# Fitting a minibinder to an archaeal HxlR-type protein

The surface this binder covers is mostly helical, bordered by strand and loop residues, and it mixes hydrophobic side chains with polar and charged ones. It belongs to an archaeal HTH hxlR-type domain-containing protein.

Target sequence: MTKEQSEECHLLHSAWNDLTKVWTLPVIHALSLKQPARFNELKRRIQNISATSLAERLNELDQRKVVERKVYPETPPRVEYALTKKGMELSEILGGLADWVMKWDKPSNNTPRANDEKVRAAVRSK

Starting minibinder, 79 residues: SSRSRAEEEEDARLTREILRLAPRARERARRIGPGNSSAAARRLRRTLRTAEPFEAGGPDDFDADSKRELLSNLRRVLA

At the outset, the binder's helix 2 lies against target residues including Phe39, Ala55 and Glu56. The following loop meets the target's Arg38, Phe39, Asn40 and Lys43, and helix 3 reaches its Lys43, Ala51 and Thr52.

Every structure and outcome here comes from prediction, with no affinity measured. Each variant is made from the best design so far and compared with it.

## The binder's loop and the end of helix 2

Q: What does Asp61→His do in the binder's loop?

A: Predicted affinity decreases. Asp61 forms a salt bridge with the target's Arg38 and a backbone-to-backbone hydrogen bond with its Asn40, whereas the variant has no reliably modelled binding position. Histidine is mostly neutral, so it is probably a poorer partner for arginine.

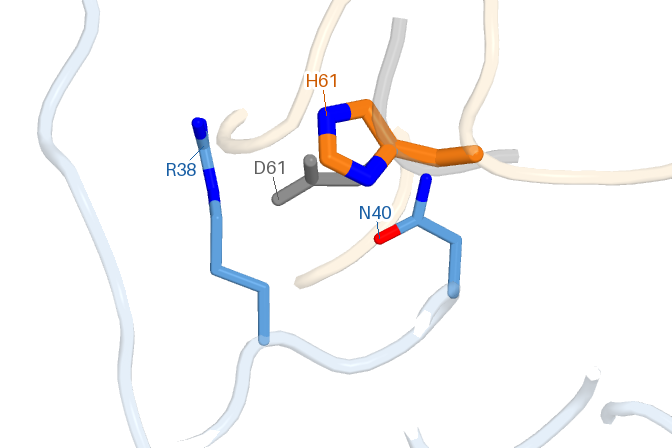
Asp61→His beside Arg38 and Asn40, with the old side chain in gray, the new one in orange and target residues in blue. Throughout, dashed lines are the polar contacts of just the one model drawn; only those that persist from model to model count as bonds in the text.

Q: Next door, how does Phe62→Arg fare?

A: It ranks worse. Phe62 rests against the target's Phe39, and with arginine the complex becomes uncertain. A flexible, charged side chain likely makes a poor substitute for ring-against-ring packing.

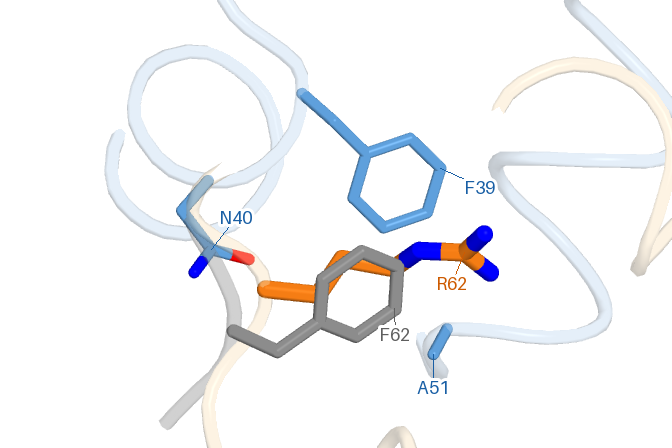
Phe62→Arg with the target's Phe39, Asn40 and Ala51.

Q: What about Ala56→Pro, late in helix 2?

A: This variant underperforms in silico. Ala56 only grazes the target around Arg69 and Val79, so its contacts hardly explain why the variant cannot be placed with confidence. Proline lacks a backbone amide hydrogen and may distort the helix.

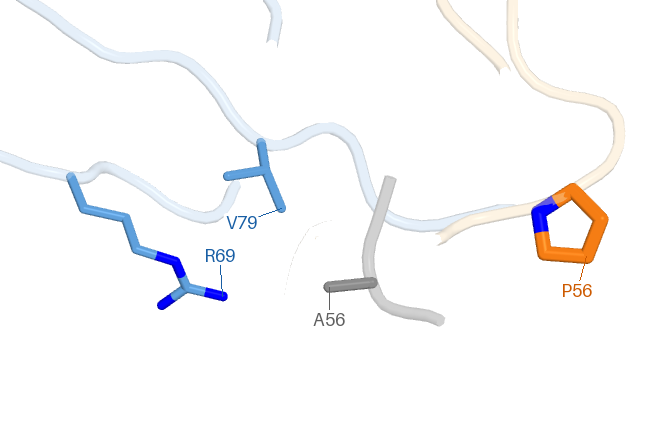
Ala56→Pro laid onto the earlier design's pose, near the target's Arg69 and Val79.

Q: Back in the loop, what follows from Asp63→Leu?

A: Predicted affinity is lower, and the starting design remains the best so far. Asp63 pairs with the target's Lys43, a salt bridge leucine cannot make. No dependable arrangement emerges, perhaps because a hydrophobic group suits this polar spot poorly.

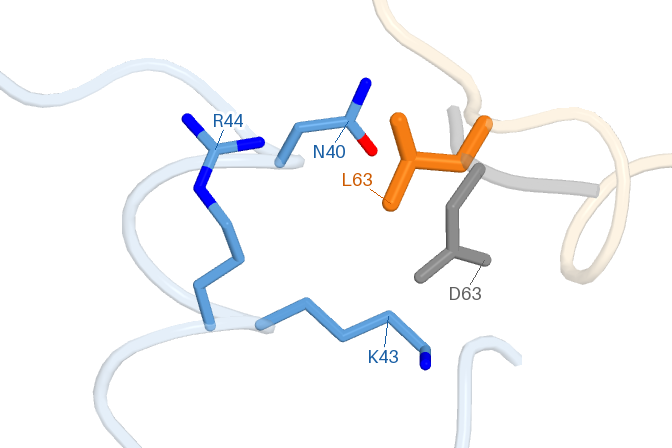
Asp63→Leu with the target's Asn40, Lys43 and Arg44.

## Helix 2 and the scaffold behind it

Q: What happens with Pro53→Tyr in helix 2?

A: Predicted affinity increases greatly, and the mutation is carried forward. Proline packs only against the target's Phe39. Tyrosine keeps that contact, extends to Ala55, Leu58, Asn59 and Tyr81, and hydrogen-bonds to the backbone of Asn59. Its ring appears to fill a largely hydrophobic patch, and removing proline may also steady the helix. Elsewhere, the binder's Thr50, Asp63 and Glu69 gain packing, while its Glu52 and Asp63 lose their salt bridges.

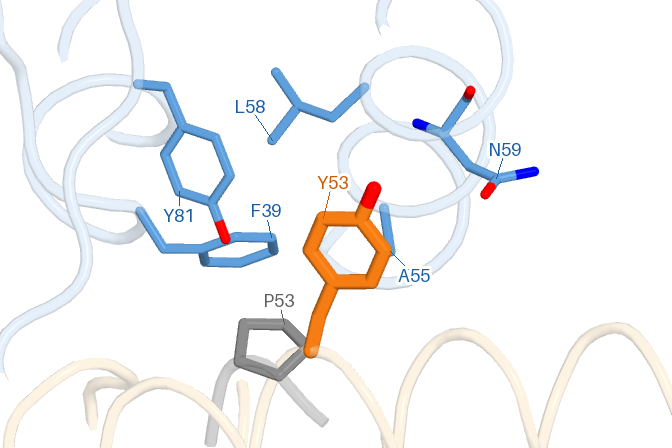
Pro53→Tyr among the target's Phe39, Ala55, Leu58, Asn59 and Tyr81.

Q: One helical turn earlier, how does Arg49→Met compare?

A: It ranks far worse, so arginine stays. In this design Arg49 lies against the target's Glu56 and Asn59 and forms a salt bridge with Glu56. The methionine variant yields no convincing complex. It gives up the charge pair, although that alone does not show that the position needs a charge.

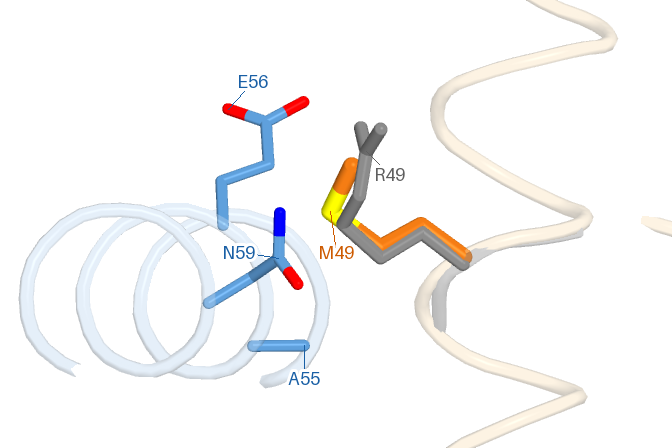
Arg49→Met with the target's Ala55, Glu56 and Asn59.

Q: What do Thr15→Val + Glu27→Ala, both in helix 1, bring?

A: The pair outperforms the best design so far in silico, and both are kept. Neither position holds a steady contact with the target before or after, though the binder's Glu52 regains its salt bridge with the target's Arg69. An indirect effect through the binder's fold is plausible, but neither mutation can be credited alone.

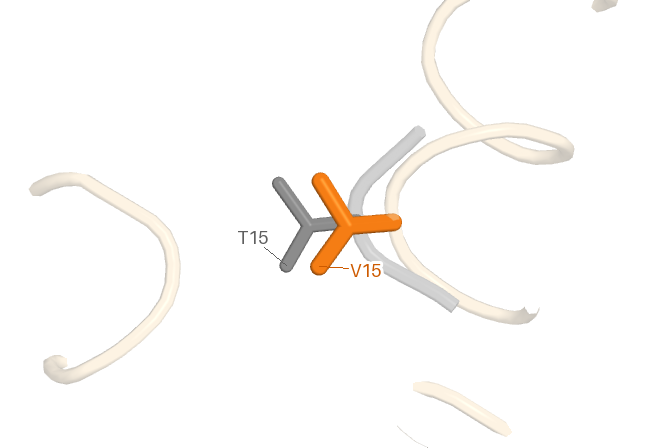
Thr15→Val, with no target residue near enough to be drawn.

Q: And Thr50→Gln + Glu52→Lys, on helix 2?

A: Predicted affinity is much lower. Thr50 sits against the target's Ala51 and Thr52, and Glu52 pairs with its Arg69; after the change, the binder's placement is unresolved. Lysine could repel Arg69, and the longer glutamine could crowd a close fit, but their effects cannot be separated.

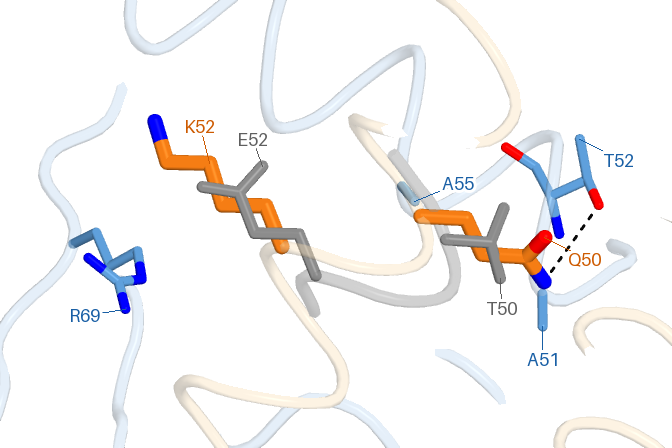
Thr50→Gln + Glu52→Lys with the target's Ala51, Thr52, Ala55 and Arg69.

## Along the target helix from Ala51 to Asn59

Q: How does the design respond to Glu7→Asp + Glu69→Asp?

A: It underperforms in silico by a wide margin. Binder position 7 has no lasting target contact in either form. Glu69, in helix 3, hydrogen-bonds to the backbone of the target's Ala51 and Thr52 and to the Thr52 side chain, and Asp69 keeps none of this. The binder's Asn73 also loses its hydrogen bond to Thr52 while its Thr50 gains one, and its Glu52 salt bridge disappears. Aspartate, one carbon shorter, probably cannot reach, though a contribution from position 7 is not excluded.

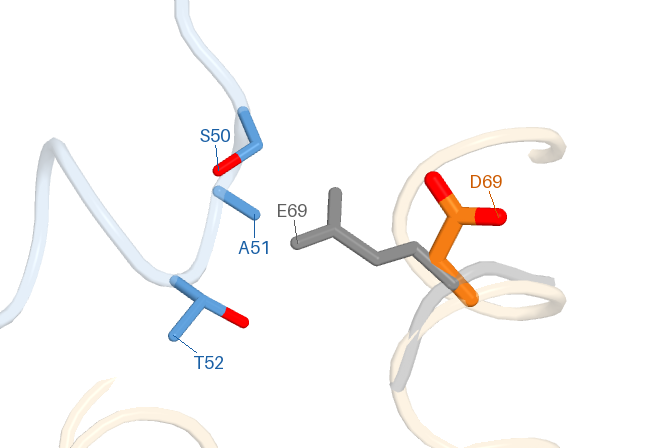
Glu69→Asp with the target's Ser50, Ala51 and Thr52.

Q: What comes of exchanging aromatic residues with Tyr53→Trp?

A: Predicted affinity decreases sharply. Tyr53 fits among the target's Phe39, Leu58 and Tyr81 and bonds to the Asn59 backbone, while tryptophan gives no trustworthy model of the complex. Its larger ring system lacks the hydroxyl, suggesting that shape and hydrogen bonding matter more here than bulk.

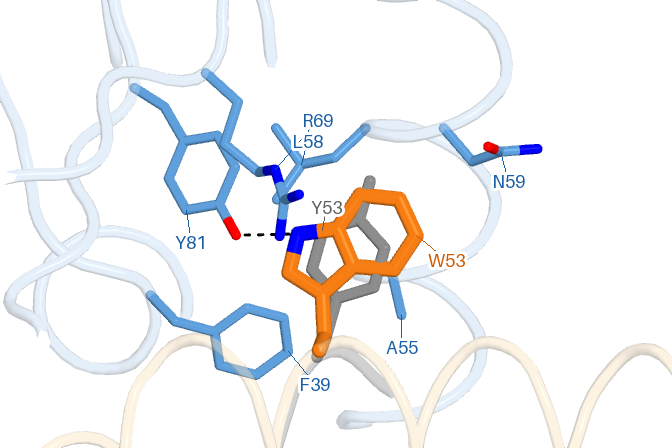
Tyr53→Trp among the target's Phe39, Ala55, Leu58, Asn59, Arg69 and Tyr81.

Q: Where does Arg49→Ile leave the design?

A: Predicted affinity is higher, and isoleucine is carried forward. By now Arg49 has no salt bridge with the target's Glu56 and simply leans on Ala55 and Asn59, as isoleucine also does. The contacts therefore do not explain the gain. A compact, branched side chain may do this job better than flexible arginine or methionine, although methionine was tried when there was still a salt bridge to lose.

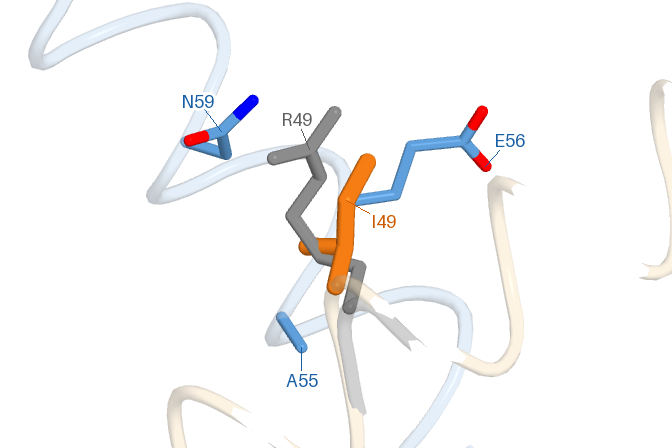
Arg49→Ile with the target's Ala55, Glu56 and Asn59.

## The loop and helix 3

Q: What is the effect of Asp61→Ile + Asn73→Lys?

A: The variant ranks far worse. Asp61 engages the target's Arg38 by charge and the backbone of Phe39 and Asn40 by hydrogen bonds, while Asn73 bonds to its Thr52. With both replaced, no clear binding mode appears. Losing the acid may matter, as the histidine variant suggests, but lysine could share the blame.

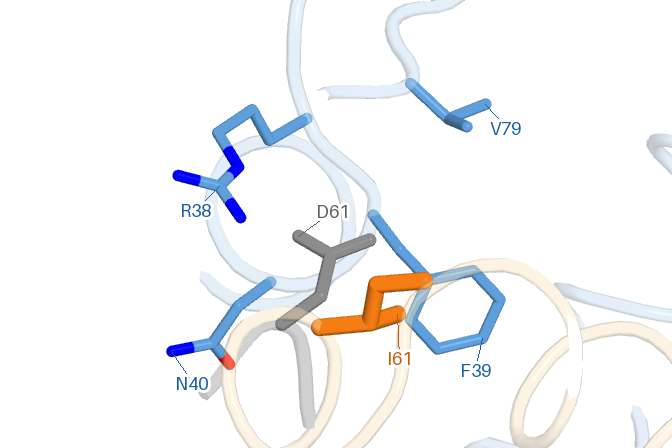
Asp61→Ile laid onto the earlier design's pose, with the target's Arg38, Phe39, Asn40 and Val79.

Q: In helix 3, how does Ser66→Asp turn out?

A: Predicted affinity decreases greatly. Serine merely brushes the target's Lys43 and Ala51, whereas aspartate packs against them and forms a salt bridge with Lys43. The binder's loop contacts shift as well: Asp60 and Phe62 gain contacts, but Asp61 loses its bond to the target's Phe39 backbone and Asp63 its packing against Asn40. The binder's Tyr53 also loses touch with the target's Arg69. The new charge pair seems to cost more in rearrangement than it returns.

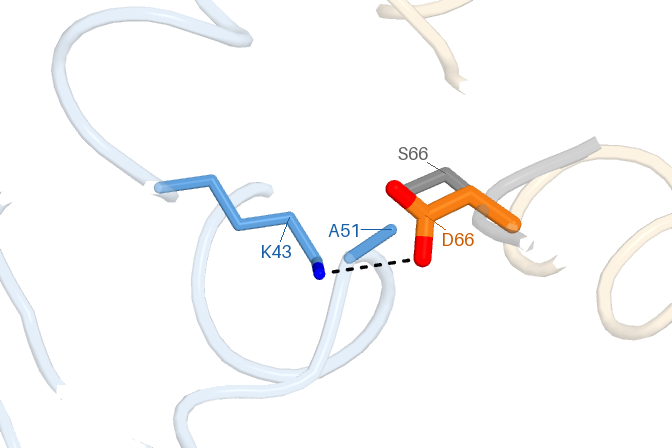
Ser66→Asp with the target's Lys43 and Ala51.

Q: What does Asp63→Trp do in the loop?

A: It underperforms heavily in silico. Asp63, which at this stage pairs with the target's Lys43 again, also touches Asn40. Tryptophan lies against Asn40 and Arg44, and the binder's Asp65 takes over the salt bridge. Meanwhile its Asp61 loses packing against the target's Arg38 and Phe39 and the bond to the Phe39 backbone. Together with the leucine variant, this suggests that a small acidic residue suits the loop better than a hydrophobic one.

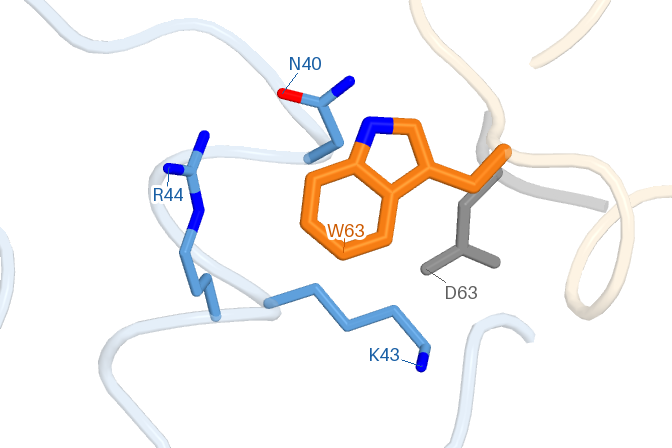
Asp63→Trp with the target's Asn40, Lys43 and Arg44.

Q: How do Glu52→Pro + Glu69→Ser fare together?

A: They rank much worse. Glu52 supplies the salt bridge to the target's Arg69, and Glu69 the hydrogen bonds to its Ala51 and Thr52; the variant's contacts cannot be reliably assigned. Proline may disturb helix 2, serine may be too short, or both.

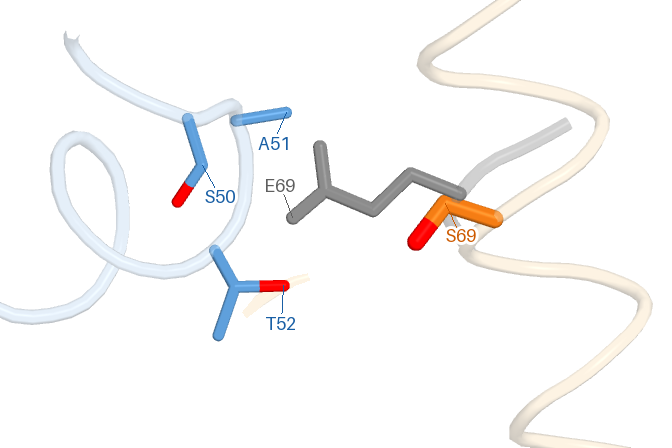
Glu69→Ser with the target's Ser50, Ala51 and Thr52.

Q: What about Phe62→Gln + Glu69→Lys?

A: Predicted affinity is far lower. The pair removes the ring that meets the target's Phe39 and reverses the charge facing its Ala51 and Thr52, and the modelled complex is left in doubt. Backbone amides at the start of a helix generally favor an acidic partner over lysine, though either mutation could be responsible.

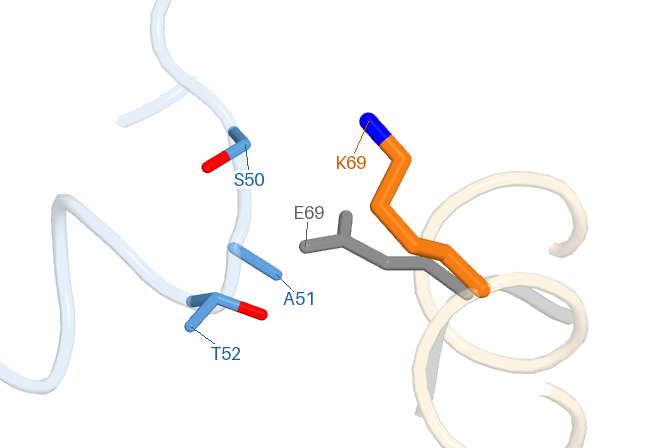
Glu69→Lys laid onto the earlier design's pose, with the target's Ser50, Ala51 and Thr52.

## The interface as a whole

The best design overall carries Thr15→Val + Glu27→Ala + Arg49→Ile + Pro53→Tyr. It ranks far better than the start, and its interface is predicted with confidence.

Final sequence: SSRSRAEEEEDARLVREILRLAPRARARARRIGPGNSSAAARRLRRTLITAEYFEAGGPDDFDADSKRELLSNLRRVLA

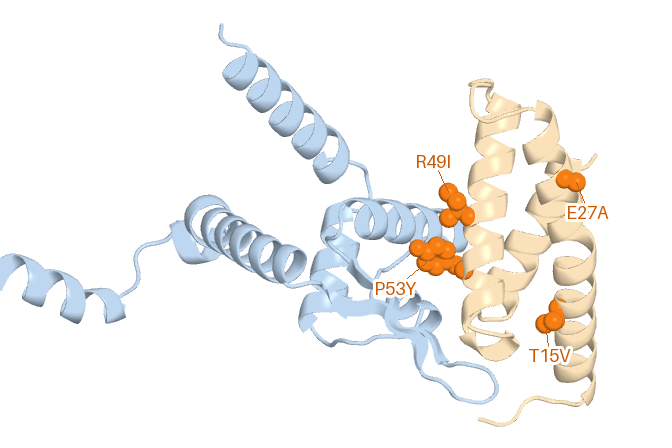
The final complex, with the target in pale blue, the binder in pale orange and side chains that differ from the start as orange spheres.

The predictions favor a tyrosine at binder position 53, packed among the target's Phe39, Ala55, Leu58 and Tyr81 and hydrogen-bonded to the Asn59 backbone. Around it, they favor a compact isoleucine at 49 against the target's Ala55 and Asn59, and a phenylalanine at 62 against its Phe39.

They also favor keeping the surrounding polar contacts, with aspartates at binder positions 61 and 63 facing the target's Arg38 and Lys43. On the weaker evidence of paired mutations, they prefer a full-length glutamate at 69 for the target's Ala51 and Thr52, the binder's Thr50 and Asn73 beside that same threonine, and a glutamate at 52 for the target's Arg69.

The changes they disfavor in the binder are tryptophan at 53, methionine at 49, proline at 56, histidine at 61, arginine at 62, hydrophobic residues at 63 and aspartate at 66, even though that aspartate adds a salt bridge.